# Mutating a minibinder against shikimate kinase

The target is shikimate kinase from Actinomycetaceae, possibly a single domain of it.

Target sequence: MSLILIGPPGAWAPEVAEELSQRWQVPSADTDAAICALAGRGVADIAVRETGAALRELERNVALALLDDLGGATEERILALGSGCLGNAASDGDFAPVREKLSVLRTEGHSVVYLSGDAPTLLRRLRLDGPHPASVFAPRRVFFTQLAARREIYRACADAEISTDDVEVKDVADAVERYYRQHSERQ

Starting binder sequence: GDSDVFYQALVRIVLRFFGDSSEEVRAFARFVRERAREGDGSVSEIRALLDILLSLIAEEEEEEED

Predicted structure:
């Protein structure tokens, strides 16, 4: 039985995973950190091919690998999936395998918890809400478009949704812990 | 070896590859690079900002092809 956290940027999936990892003394992983670790060895290869497609392919493969590791583990694990690891639309075929693997893991008794937040709150956490000297109008539009598109995917893939609005990371961790303990105490 | 060093390098590479992008895209790329350089930003925050940057670049390329 393991915990998987999903959600948009700024919803603290990595921070909550680290908090619970420390509380439970359980290993945690984070796809965004794992990408950095793997790519550190192959930075030159990425530099030659610098495209969004190459980064997305690596992201998908890392997500699949970490989900496989979690599913094959004999001990409890915590995993934070990066905000884009489920794709940008239900029709996103490139990330369907990640969504399918989550579905299988849920039927095997693993918990998928969606950490949510309202758009203004997430925008502030990313520091995209201020008057920056560079024009940030278009970045906000892209952020809102991505959030709107991904929100339905997060809801479809999760067993529970826990709001991060108006609370702190430790409060969210408390709520996730209560949910997880309630569902993992079966005999 | 730092996680933010990787994403900083990637942003610089993206900027080099798309040197004729609009000033708006280039300004945002500099914003992302500055955030990564601070050294106290989370890896996931920088990854999310890079995701936005790459989307903006893709939108401009589609507009130029039309």
């Amino acid at each position: 039985m393991s915990l998987i956290l999903i959600g948009p940027p700024g919803a603290w999936a990595p921070e909550v995973a680290e908090e619970l990892s420390q509380r439970w003394q359980v290993p945690s992983a984070d796809t965004d950190a794992a990408i950095c670790a793997l790519a550190g060895r192959g930075v030159a290869d990425i530099a030659v091919r610098e495209t969004g497609a190459a980064l997305r392919e690596l992201e998908r493969n890392v997500a699949l690998a970490l989900l496989d590791d979690l599913g094959g583990a004999t001990e409890e694990r915590i995993l934070a999936l990066g905000s884009g690891c489920l794709g940008n639309a239900a029709s996103d075929g490139d990330f369907a395998p990640v969504r399918e693997k989550l579905s299988v893991l849920r039927t095997e008794g693993h918990s998928v918890v969606y950490l949510s937040g309202d758009a203004p709150t997430l925008l502030r956490r990313l520091r995209l809400d201020g008057p920056h000297p560079a024009s940030v109008f278009a970045p906000r539009r892209v952020f809102f478009t991505q959030l709107a598109a991904r929100r339905e995917i997060y809801r479809a893939c999760a067993d529970a949704e826990i709001s991060t609005d108006d609370v702190e990371v430790k409060d969210v961790a408390d709520a996730v812990e209560r949910y997880y303990r309630q569902h993992s105490e079966r005999q | 070896g730092d996680s933010d060093v990787f994403y900083q390098a990637l942003v610089r590479i993206v900027l080099r590859f798309f040197g004729d992008s609009s000033e708006e895209v280039r300004a945002f790329a500099r914003f992302v690079r500055e955030r990564a350089r601070e050294g106290d930003g989370s890896v996931s925050e920088i990854r999310a900002l890079l995701d936005i940057l790459l989307s903006l670049i893709a939108e401009e390329e589609e507009e130029e092809e039309d």

All structures and binding outcomes here are computed predictions, and none is measured.

## Trial 1: Ser44 to Asp, Leu49 to Ser, Leu50 to Val, Leu54 to Gln

On the starting binder's helix 3, Ser44 hydrogen-bonds to target Asp32, while Leu49, Leu50 and Leu54 rest against target Leu128, Leu55 and Gly52, respectively. Predicted binding with these mutations worsens, so the start remains the working design.

Binder Asp44 bonds to the backbone of target Gly10 but brings a negative charge near target Asp32. The leucines' replacements keep little or no contact. Repulsion and lost hydrophobic packing may both contribute.

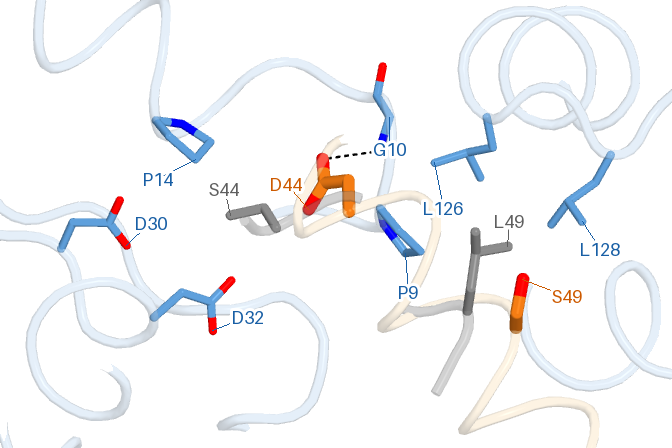
Ser44 to Asp and Leu49 to Ser near target Asp32 and Leu128, with old side chains gray, new ones orange and target residues blue. Dashes in these pictures mark polar contacts in a single prediction; a bond that most other predictions lack is treated as absent in the text.

## Trial 2: Phe17 to Glu, Glu38 to Tyr, Ser42 to Asn

Binder Phe17, on helix 1, has no lasting target contact. Glu38, on helix 2, forms a salt bridge with target Arg127, and the binder's loop residue Ser42 grazes target Glu15. The computed binding outlook is likely neutral, and the mutations are set aside.

Binder Glu17 reaches target Val48 and binder Asn42 hydrogen-bonds to target Glu15, but the salt bridge is gone. The gains may offset the loss.

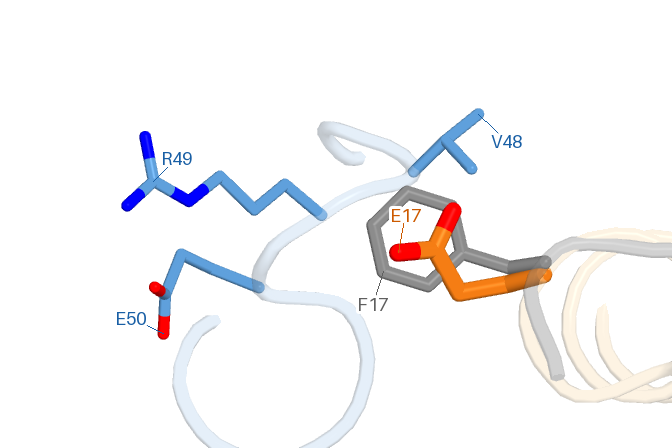
Phe17 to Glu, with target Val48, Arg49 and Glu50.

## Trial 3: Ala48 to Thr, Leu49 to Tyr, Asp51 to Glu

On binder helix 3, Ala48 touches target Pro9, Leu49 lies against target Leu128, and Asp51 pairs with target Arg150. Should these mutations be made, recognition of the target is predicted to improve. All three enter the working design.

Binder Thr48 adds contact with target Leu126. The new tyrosine keeps the leucine's packing and hydrogen-bonds to the Leu126 backbone, which binder Arg35 releases. The glutamate preserves the salt bridge. The binder also shifts, bringing its Asp2 and Val5 onto target Cys36. Fuller packing and the new pose are plausible causes, though no single mutation can be credited.

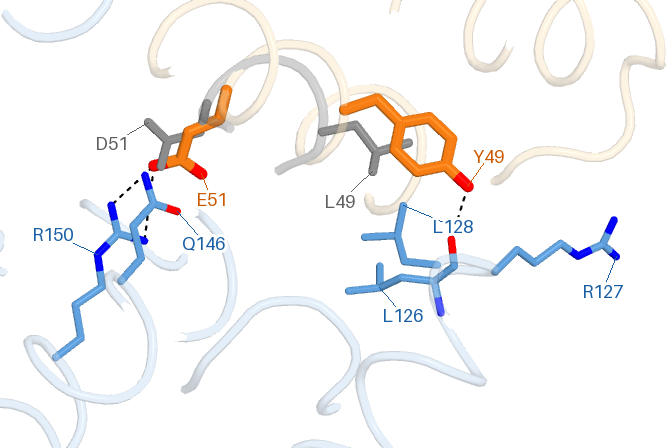
Leu49 to Tyr and Asp51 to Glu, with target Leu126, Leu128 and Arg150.

## Trial 4: Ala9 to Gln, Ile13 to Thr, Val43 to His

On binder helix 1, Ala9 sits against target Val43 and Ala44, and Ile13 against target Ala47 and Val48. The binder's own Val43, on helix 3, brushes target Asp32. The mutations weaken predicted binding and are dropped.

Binder His43 gains target Asp32, Ala33 and Cys36. On helix 1, however, Gln9 loses the alanine's contacts, Thr13 keeps only target Val48, and Asp2 and Val5 leave target Cys36. Polar side chains probably suit this nonpolar patch poorly.

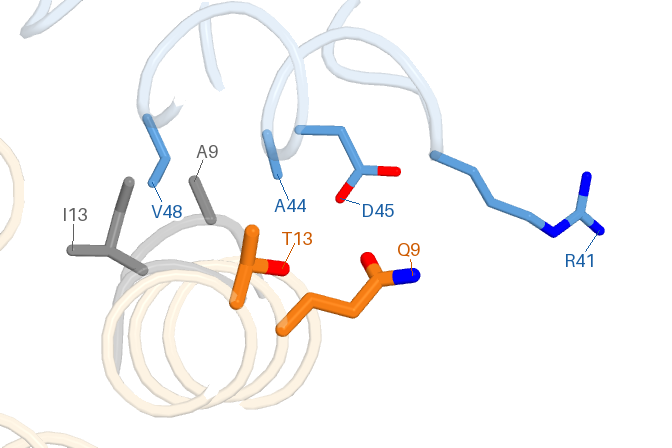
Ile13 to Thr and Ala9 to Gln near target Arg41, Ala44 and Val48, with the old binder overlaid on the new pose.

## Trial 5: Glu23 to Ile, Ser44 to His, Leu56 to Trp, Ile57 to Leu

Binder Glu23, on helix 2, has no regular partner. On helix 3, Ser44 skims target Gly10, Leu56 covers target Ala138, Pro139 and Val142, and Ile57 meets target Thr51. Modelled binding with these mutations improves, and all four join the working design.

Binder His44 settles against target Pro14, Asp30 and Asp32, hydrogen-bonding to the last. Binder Trp56 and Leu57 keep their predecessors' partners, and Ile23 gains none. A hydrogen-bonding ring beside the acidic residues is the most visible explanation, although tryptophan's broader surface could also help.

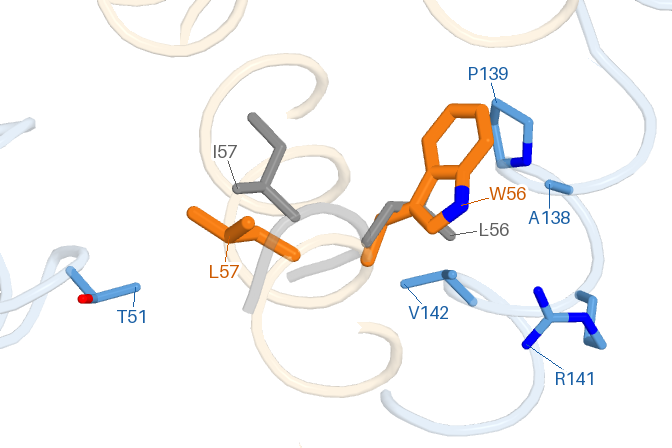
Leu56 to Trp and Ile57 to Leu, with target Thr51, Ala138, Pro139 and Val142.

## Trial 6: Phe17 to Met, Ala27 to Gly, Ser55 to Thr, Glu61 to Tyr

Binder Phe17 now touches target Val48, and Ala27 on helix 2 touches target Ser135. On helix 3, Ser55 hydrogen-bonds to target Gln146 and Glu61 grazes target Thr51. The predicted binding outlook is strongly negative, so the working design stands.

Binder Met17 and Thr55 preserve the old interactions, and Tyr61 reaches target Arg49. Binder Gly27 loses its contact, and Asp2 and Val5 leave target Cys36. Glycine may destabilize helix 2, but the local contacts hardly explain so large a drop.

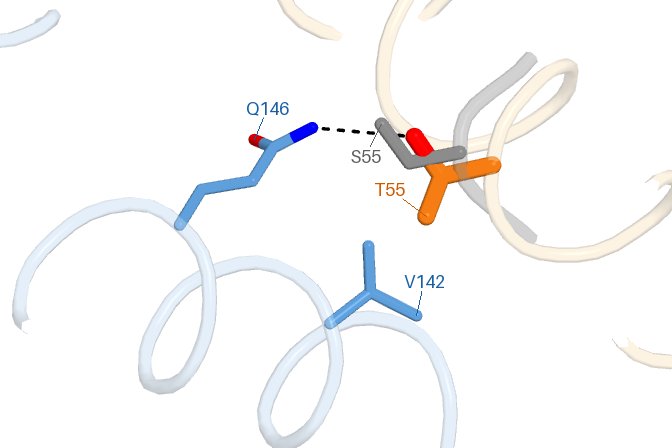
Ser55 to Thr, with target Val142 and Gln146.

## Trial 7: Ala27 to Glu, Arg35 to Glu, Asp40 to Arg, Trp56 to Leu

On binder helix 2, Ala27 touches target Ser135 and Arg35 lies against the like-charged target Arg127. The binder's loop residue Asp40 has no stable contact, and its Trp56 covers target Ala138, Pro139 and Val142. Should these mutations be made, recognition is expected to deteriorate. None is kept.

Binder Glu35 gains a salt bridge to target Arg127, but binder Arg40 puts a new positive charge beside it. Binder Glu27 loses its contact, and Leu56 covers the same patch with less bulk. These costs may outweigh the bridge.

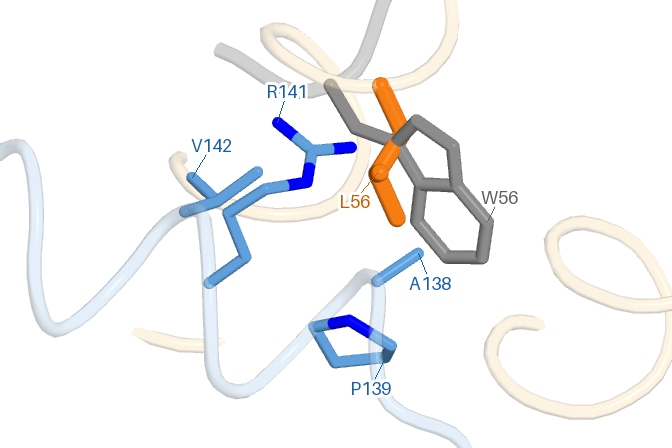
Trp56 to Leu, with target Ala138, Pro139 and Val142.

## Trial 8: Phe6 to Tyr, Arg12 to Gln, Arg16 to Phe, Ile52 to Leu

On binder helix 1, Phe6 nestles among target Asp32, Ile35, Cys36 and Val43. Binder Arg12 and Arg16 lean on target Val48, the former also pairing with target Asp45. Ile52, on helix 3, meets target Pro139 and Val142. The mutations greatly weaken computed binding and are discarded.

The binder moves, its Tyr6 landing on target Leu58 and its Leu52 on target Val142 and Phe143. Neither arginine replacement holds a contact. Losing the salt bridge and the arginines' packing may unseat helix 1.

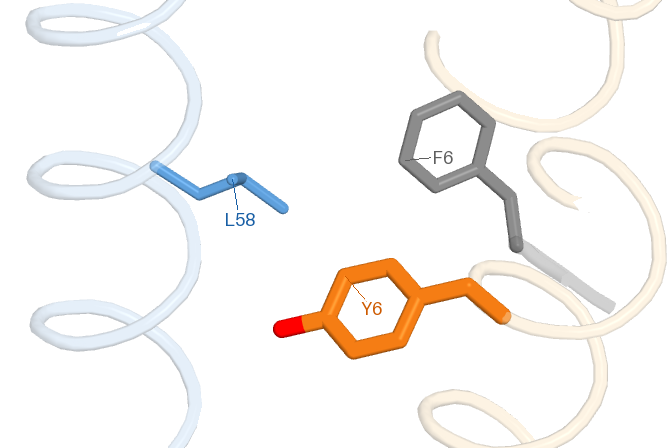
Phe6 to Tyr near target Leu58, with the old binder overlaid on the new pose.

## Trial 9: Arg12 to Tyr, Phe17 to Ile, Leu54 to Lys, Glu59 to Met

Binder Arg12 and, on helix 3, Glu59 form salt bridges with target Asp45 and Arg141, respectively. Binder Phe17 touches target Val48, and binder Leu54 touches target Gly52. Predicted binding with these mutations worsens sharply, and the working design is unchanged.

The variant cannot be placed reliably on the target, so its contacts are unknown. Removing salt bridges from separate helices is a possible cause.

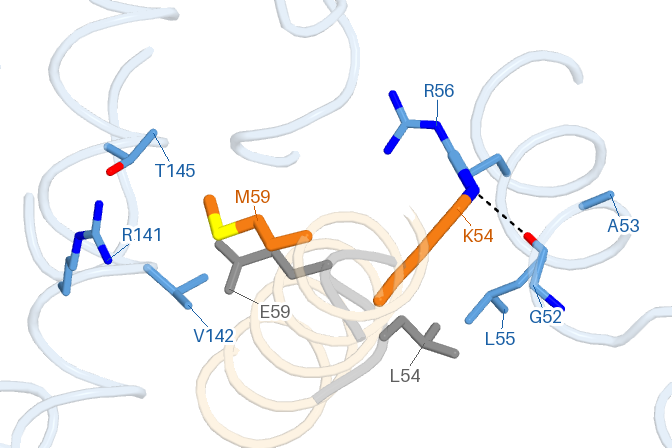
Leu54 to Lys and Glu59 to Met, with target Gly52, Arg56 and Arg141.

## Trial 10: Phe6 to Met, Ile13 to Phe, His44 to Glu, Leu50 to Ile

In the binder, Phe6 occupies the patch around target Ile35, Ile13 meets target Ala47 and Val48, His44 bonds to target Asp32, and Leu50 brushes target Leu55. The modelled binding outlook is strongly negative, and nothing carries forward.

Binder Met6 only grazes target Cys36, while binder Glu44 loses the hydrogen bond and approaches target Glu15. The other replacements keep similar contacts. Lost aromatic packing and charge repulsion seem the likeliest causes.

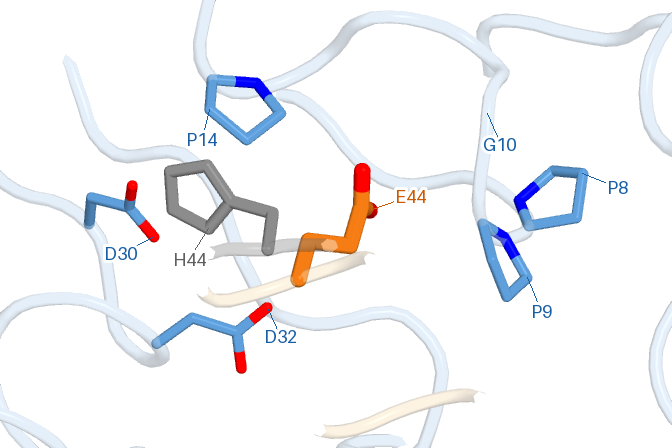
His44 to Glu, with target Pro9, Pro14, Asp30 and Asp32.

## Trial 11: Gln8 to Asp, Phe28 to Tyr, Arg47 to Asn, Glu61 to Arg

Binder Gln8 (helix 1) skims target Ala44, and Phe28 (helix 2) rests on target Ser135 and Pro139. On helix 3, Arg47 pairs with target Asp32 and Glu59, and Glu61 grazes target Thr51. Should these mutations be made, predicted recognition will continue about unaltered. They are not adopted.

Binder Asn47 trades the salt bridges for a hydrogen bond to target Asp32, and binder Glu51 loses its bridge to target Arg150. A new bridge from binder Asp8 to target Arg41 may compensate.

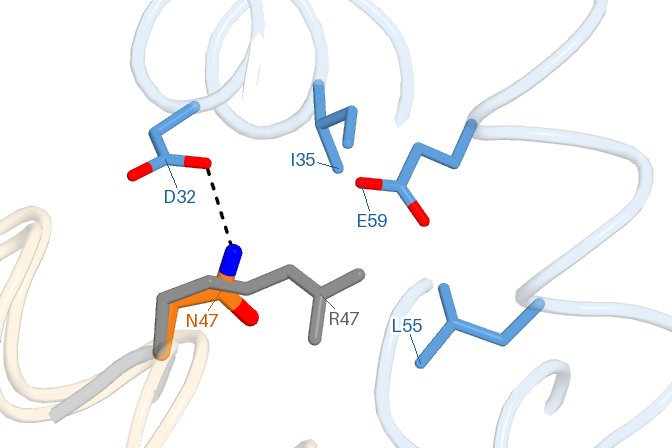
Arg47 to Asn, with target Asp32 and Glu59.

## Trial 12: Ile13 to Thr, Glu24 to Asp, Asp40 to Arg

Binder Ile13 contacts target Ala47 and Val48. Glu24, on helix 2, lightly touches target Ala134 and Ser135, and binder Asp40 has no partner. The mutations severely weaken predicted binding and are dropped.

Binder Thr13 again loses target Ala47, and the start of helix 1 leaves target Cys36 and Gly40. Contacts at the other mutated positions scarcely change, which points toward lost isoleucine packing, though the loop's charge reversal could contribute.

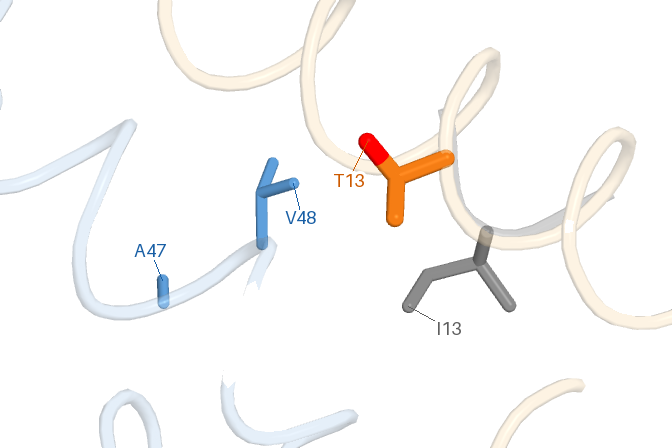
Ile13 to Thr, with target Ala47 and Val48.

## Trial 13: Asp2 to Asn, Phe6 to Tyr, Glu24 to Asp

On binder helix 1, Asp2 touches target Cys36 and Phe6 sits among target Asp32, Ile35, Cys36 and Val43. Binder Glu24 brushes target Ala134 and Ser135. Computed binding with these mutations roughly holds, and the working design stays as it is.

Binder Asn2 and Tyr6 retain the packing, and the tyrosine adds a hydrogen bond to the backbone of target Asp32. Either ring appears to fit, suggesting that this substitution alone does not explain trial 8.

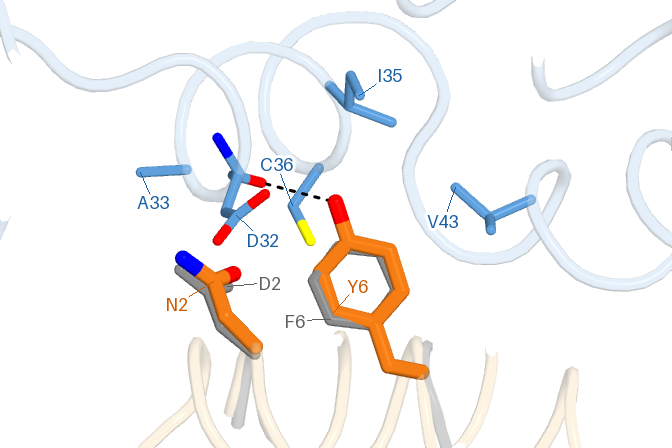
Phe6 to Tyr and Asp2 to Asn, with target Asp32, Ile35, Cys36 and Val43.

## Trial 14: Phe17 to Tyr, Ala27 to Asp, Val43 to His

Binder Phe17 meets target Val48, binder Ala27 meets target Ser135, and binder Val43 has no persistent contact. The predicted binding outlook is strongly negative, so the set is discarded.

Binder Tyr17 and Asp27 keep those partners. Binder His43 and Tyr7 move onto target Asp32, while binder Asp2 and Val5 leave target Cys36. The bulkier histidine may displace helix 1, which would also fit trial 4.

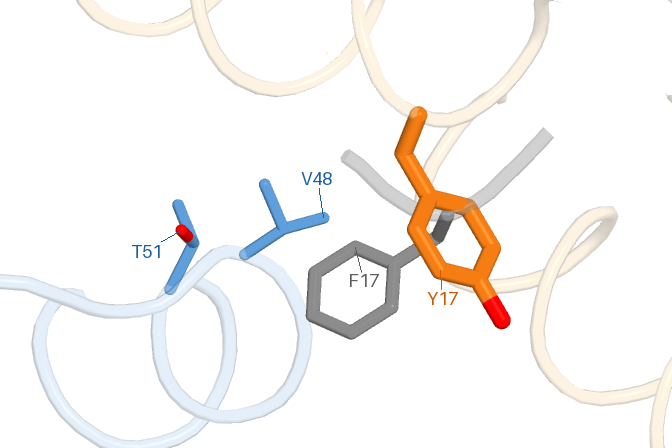
Phe17 to Tyr, with target Val48 and Thr51.

## Trial 15: His44 to Tyr, Glu45 to Ile, Tyr49 to Leu

On binder helix 3, His44 bonds to target Asp32, Glu45 skims target Leu126 and Arg127, and Tyr49 bonds to the backbone of target Leu126. Should these mutations be made, recognition is predicted to deteriorate steeply. None is retained.

Binder Tyr44 bonds to target Asp30 instead, and binder Ile45 rests on target Leu126. Binder Leu49 still touches target Leu128, but its side chain cannot hydrogen-bond. The changed bonding at positions 44 and 49 may account for the decline.

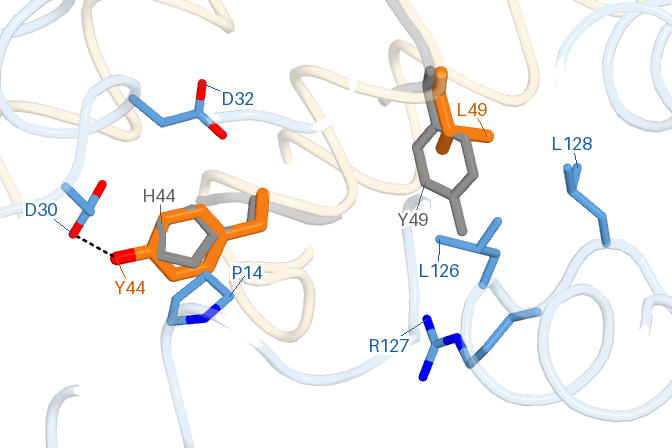
His44 to Tyr and Tyr49 to Leu, with target Asp30, Asp32, Leu126 and Leu128.

## Trial 16: Asp2 to Glu, Glu45 to Gln, Tyr49 to Phe

In the binder, Asp2 touches target Cys36, Glu45 brushes target Leu126 and Arg127, and Tyr49 engages target Leu126 and Leu128. The mutations weaken modelled binding and are left out.

Binder Glu2 adds target Ala33, and binder Gln45 bonds to the backbones of target Arg125 and Leu126. Binder Phe49 keeps the packing but loses the hydrogen bond. A decline despite those gains suggests that the tyrosine hydroxyl matters.

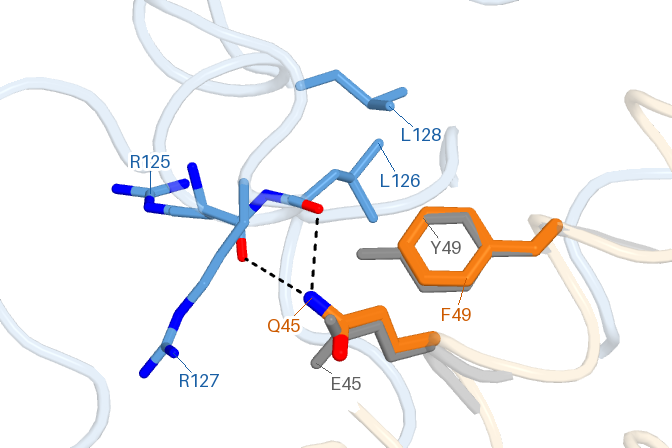
Glu45 to Gln and Tyr49 to Phe, with target Arg125, Leu126 and Leu128.

## Trial 17: Asp2 to Asn, Ala9 to Leu, Glu24 to Met, Glu45 to Asp

Binder Asp2 meets target Cys36, and binder Ala9 fits against target Val43 and Ala44. Both glutamates make only glancing contact. Predicted binding with these mutations worsens greatly, and the working design stands.

Binder Leu9 reaches target Thr51 and Leu55 but leaves Ala44, and binder Phe6 loses target Val43. The other replacements touch only faintly. Leucine may be too large for helix 1 to sit as before.

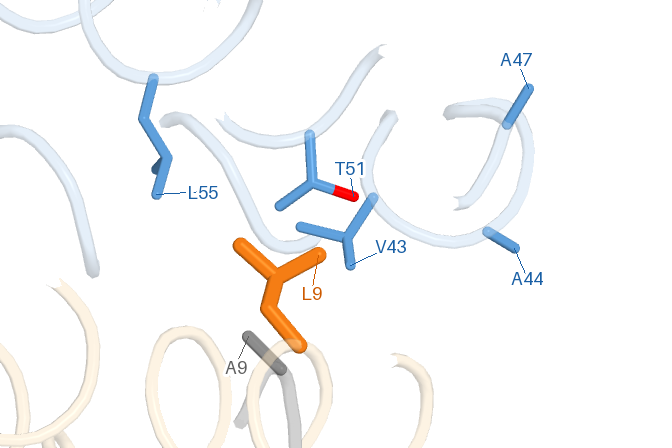
Ala9 to Leu, with target Val43, Ala44, Thr51 and Leu55.

## Trial 18: Phe6 to Leu, Ala9 to Lys, Tyr49 to His

Binder Phe6 and Ala9 share the patch around target Val43, while binder Tyr49 engages target Leu126 and Leu128. The computed binding outlook is strongly negative, and the mutations are dropped.

Binder His49 preserves the tyrosine's interactions, but the pose changes: binder Leu6 moves to target Gly40, and binder Lys9 finds no stable partner. The damage probably arises on helix 1, which loses a ring and gains a long, charged side chain.

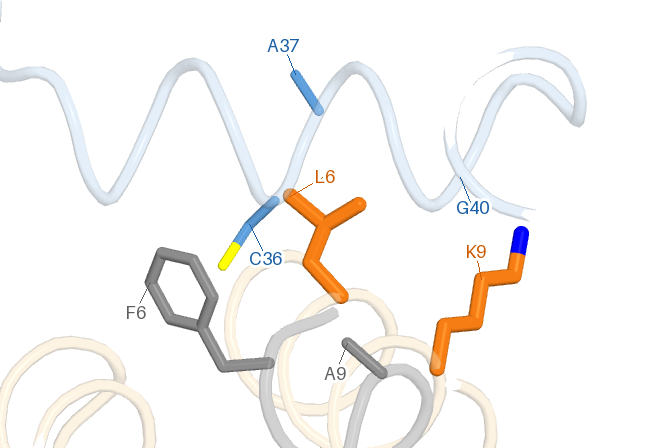
Phe6 to Leu and Ala9 to Lys near target Cys36, Ala37 and Gly40, with the old binder overlaid on the new pose.

## The final design and what the target wants

The best predicted design comes from trial 5 and has a confidently modelled interface. It carries Glu23 to Ile, Ser44 to His, Ala48 to Thr, Leu49 to Tyr, Asp51 to Glu, Leu56 to Trp and Ile57 to Leu.

Final sequence: GDSDVFYQALVRIVLRFFGDSSIEVRAFARFVRERAREGDGSVHEIRTYLEILLSWLAEEEEEEED

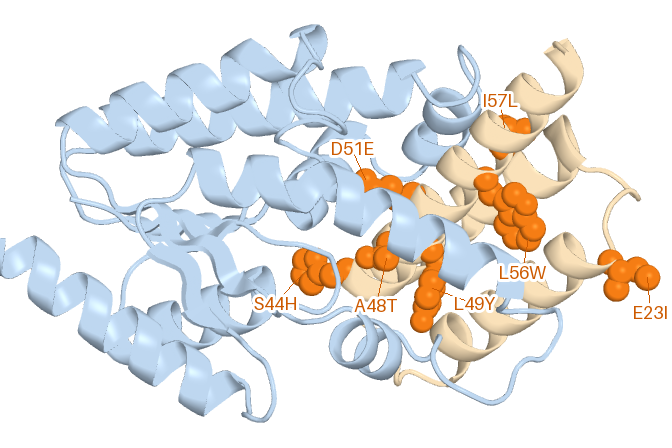
The final complex, with the target pale blue, the binder pale orange and side chains that differ from the start as orange spheres.

Because the mutations come in groups, each preference is an inference. On binder helix 1, the predictions favor Phe or Tyr at position 6, a small Ala at 9 and a hydrophobic Ile at 13, facing the nonpolar surface from target Ile35 to Val48. Binder Val5 extends that packing, and binder Arg12 pairs with target Asp45.

On binder helix 3, they favor His44 beside target Asp30 and Asp32, and Tyr49 for both packing and a hydrogen bond to the target backbone. Hydrophobic binder Ile52 and Trp56 cover target Pro139 and Val142, while binder Glu51 and Glu59 pair with target Arg150 and Arg141.

The predictions disfavor variants with a nonaromatic residue at binder position 6, a large one at 9, no positive charge at 12, Thr at 13, His at 43, an acid at 44 or no backbone hydrogen bond from 49. New contacts elsewhere seldom appear to compensate when helix 1 slips off target Cys36.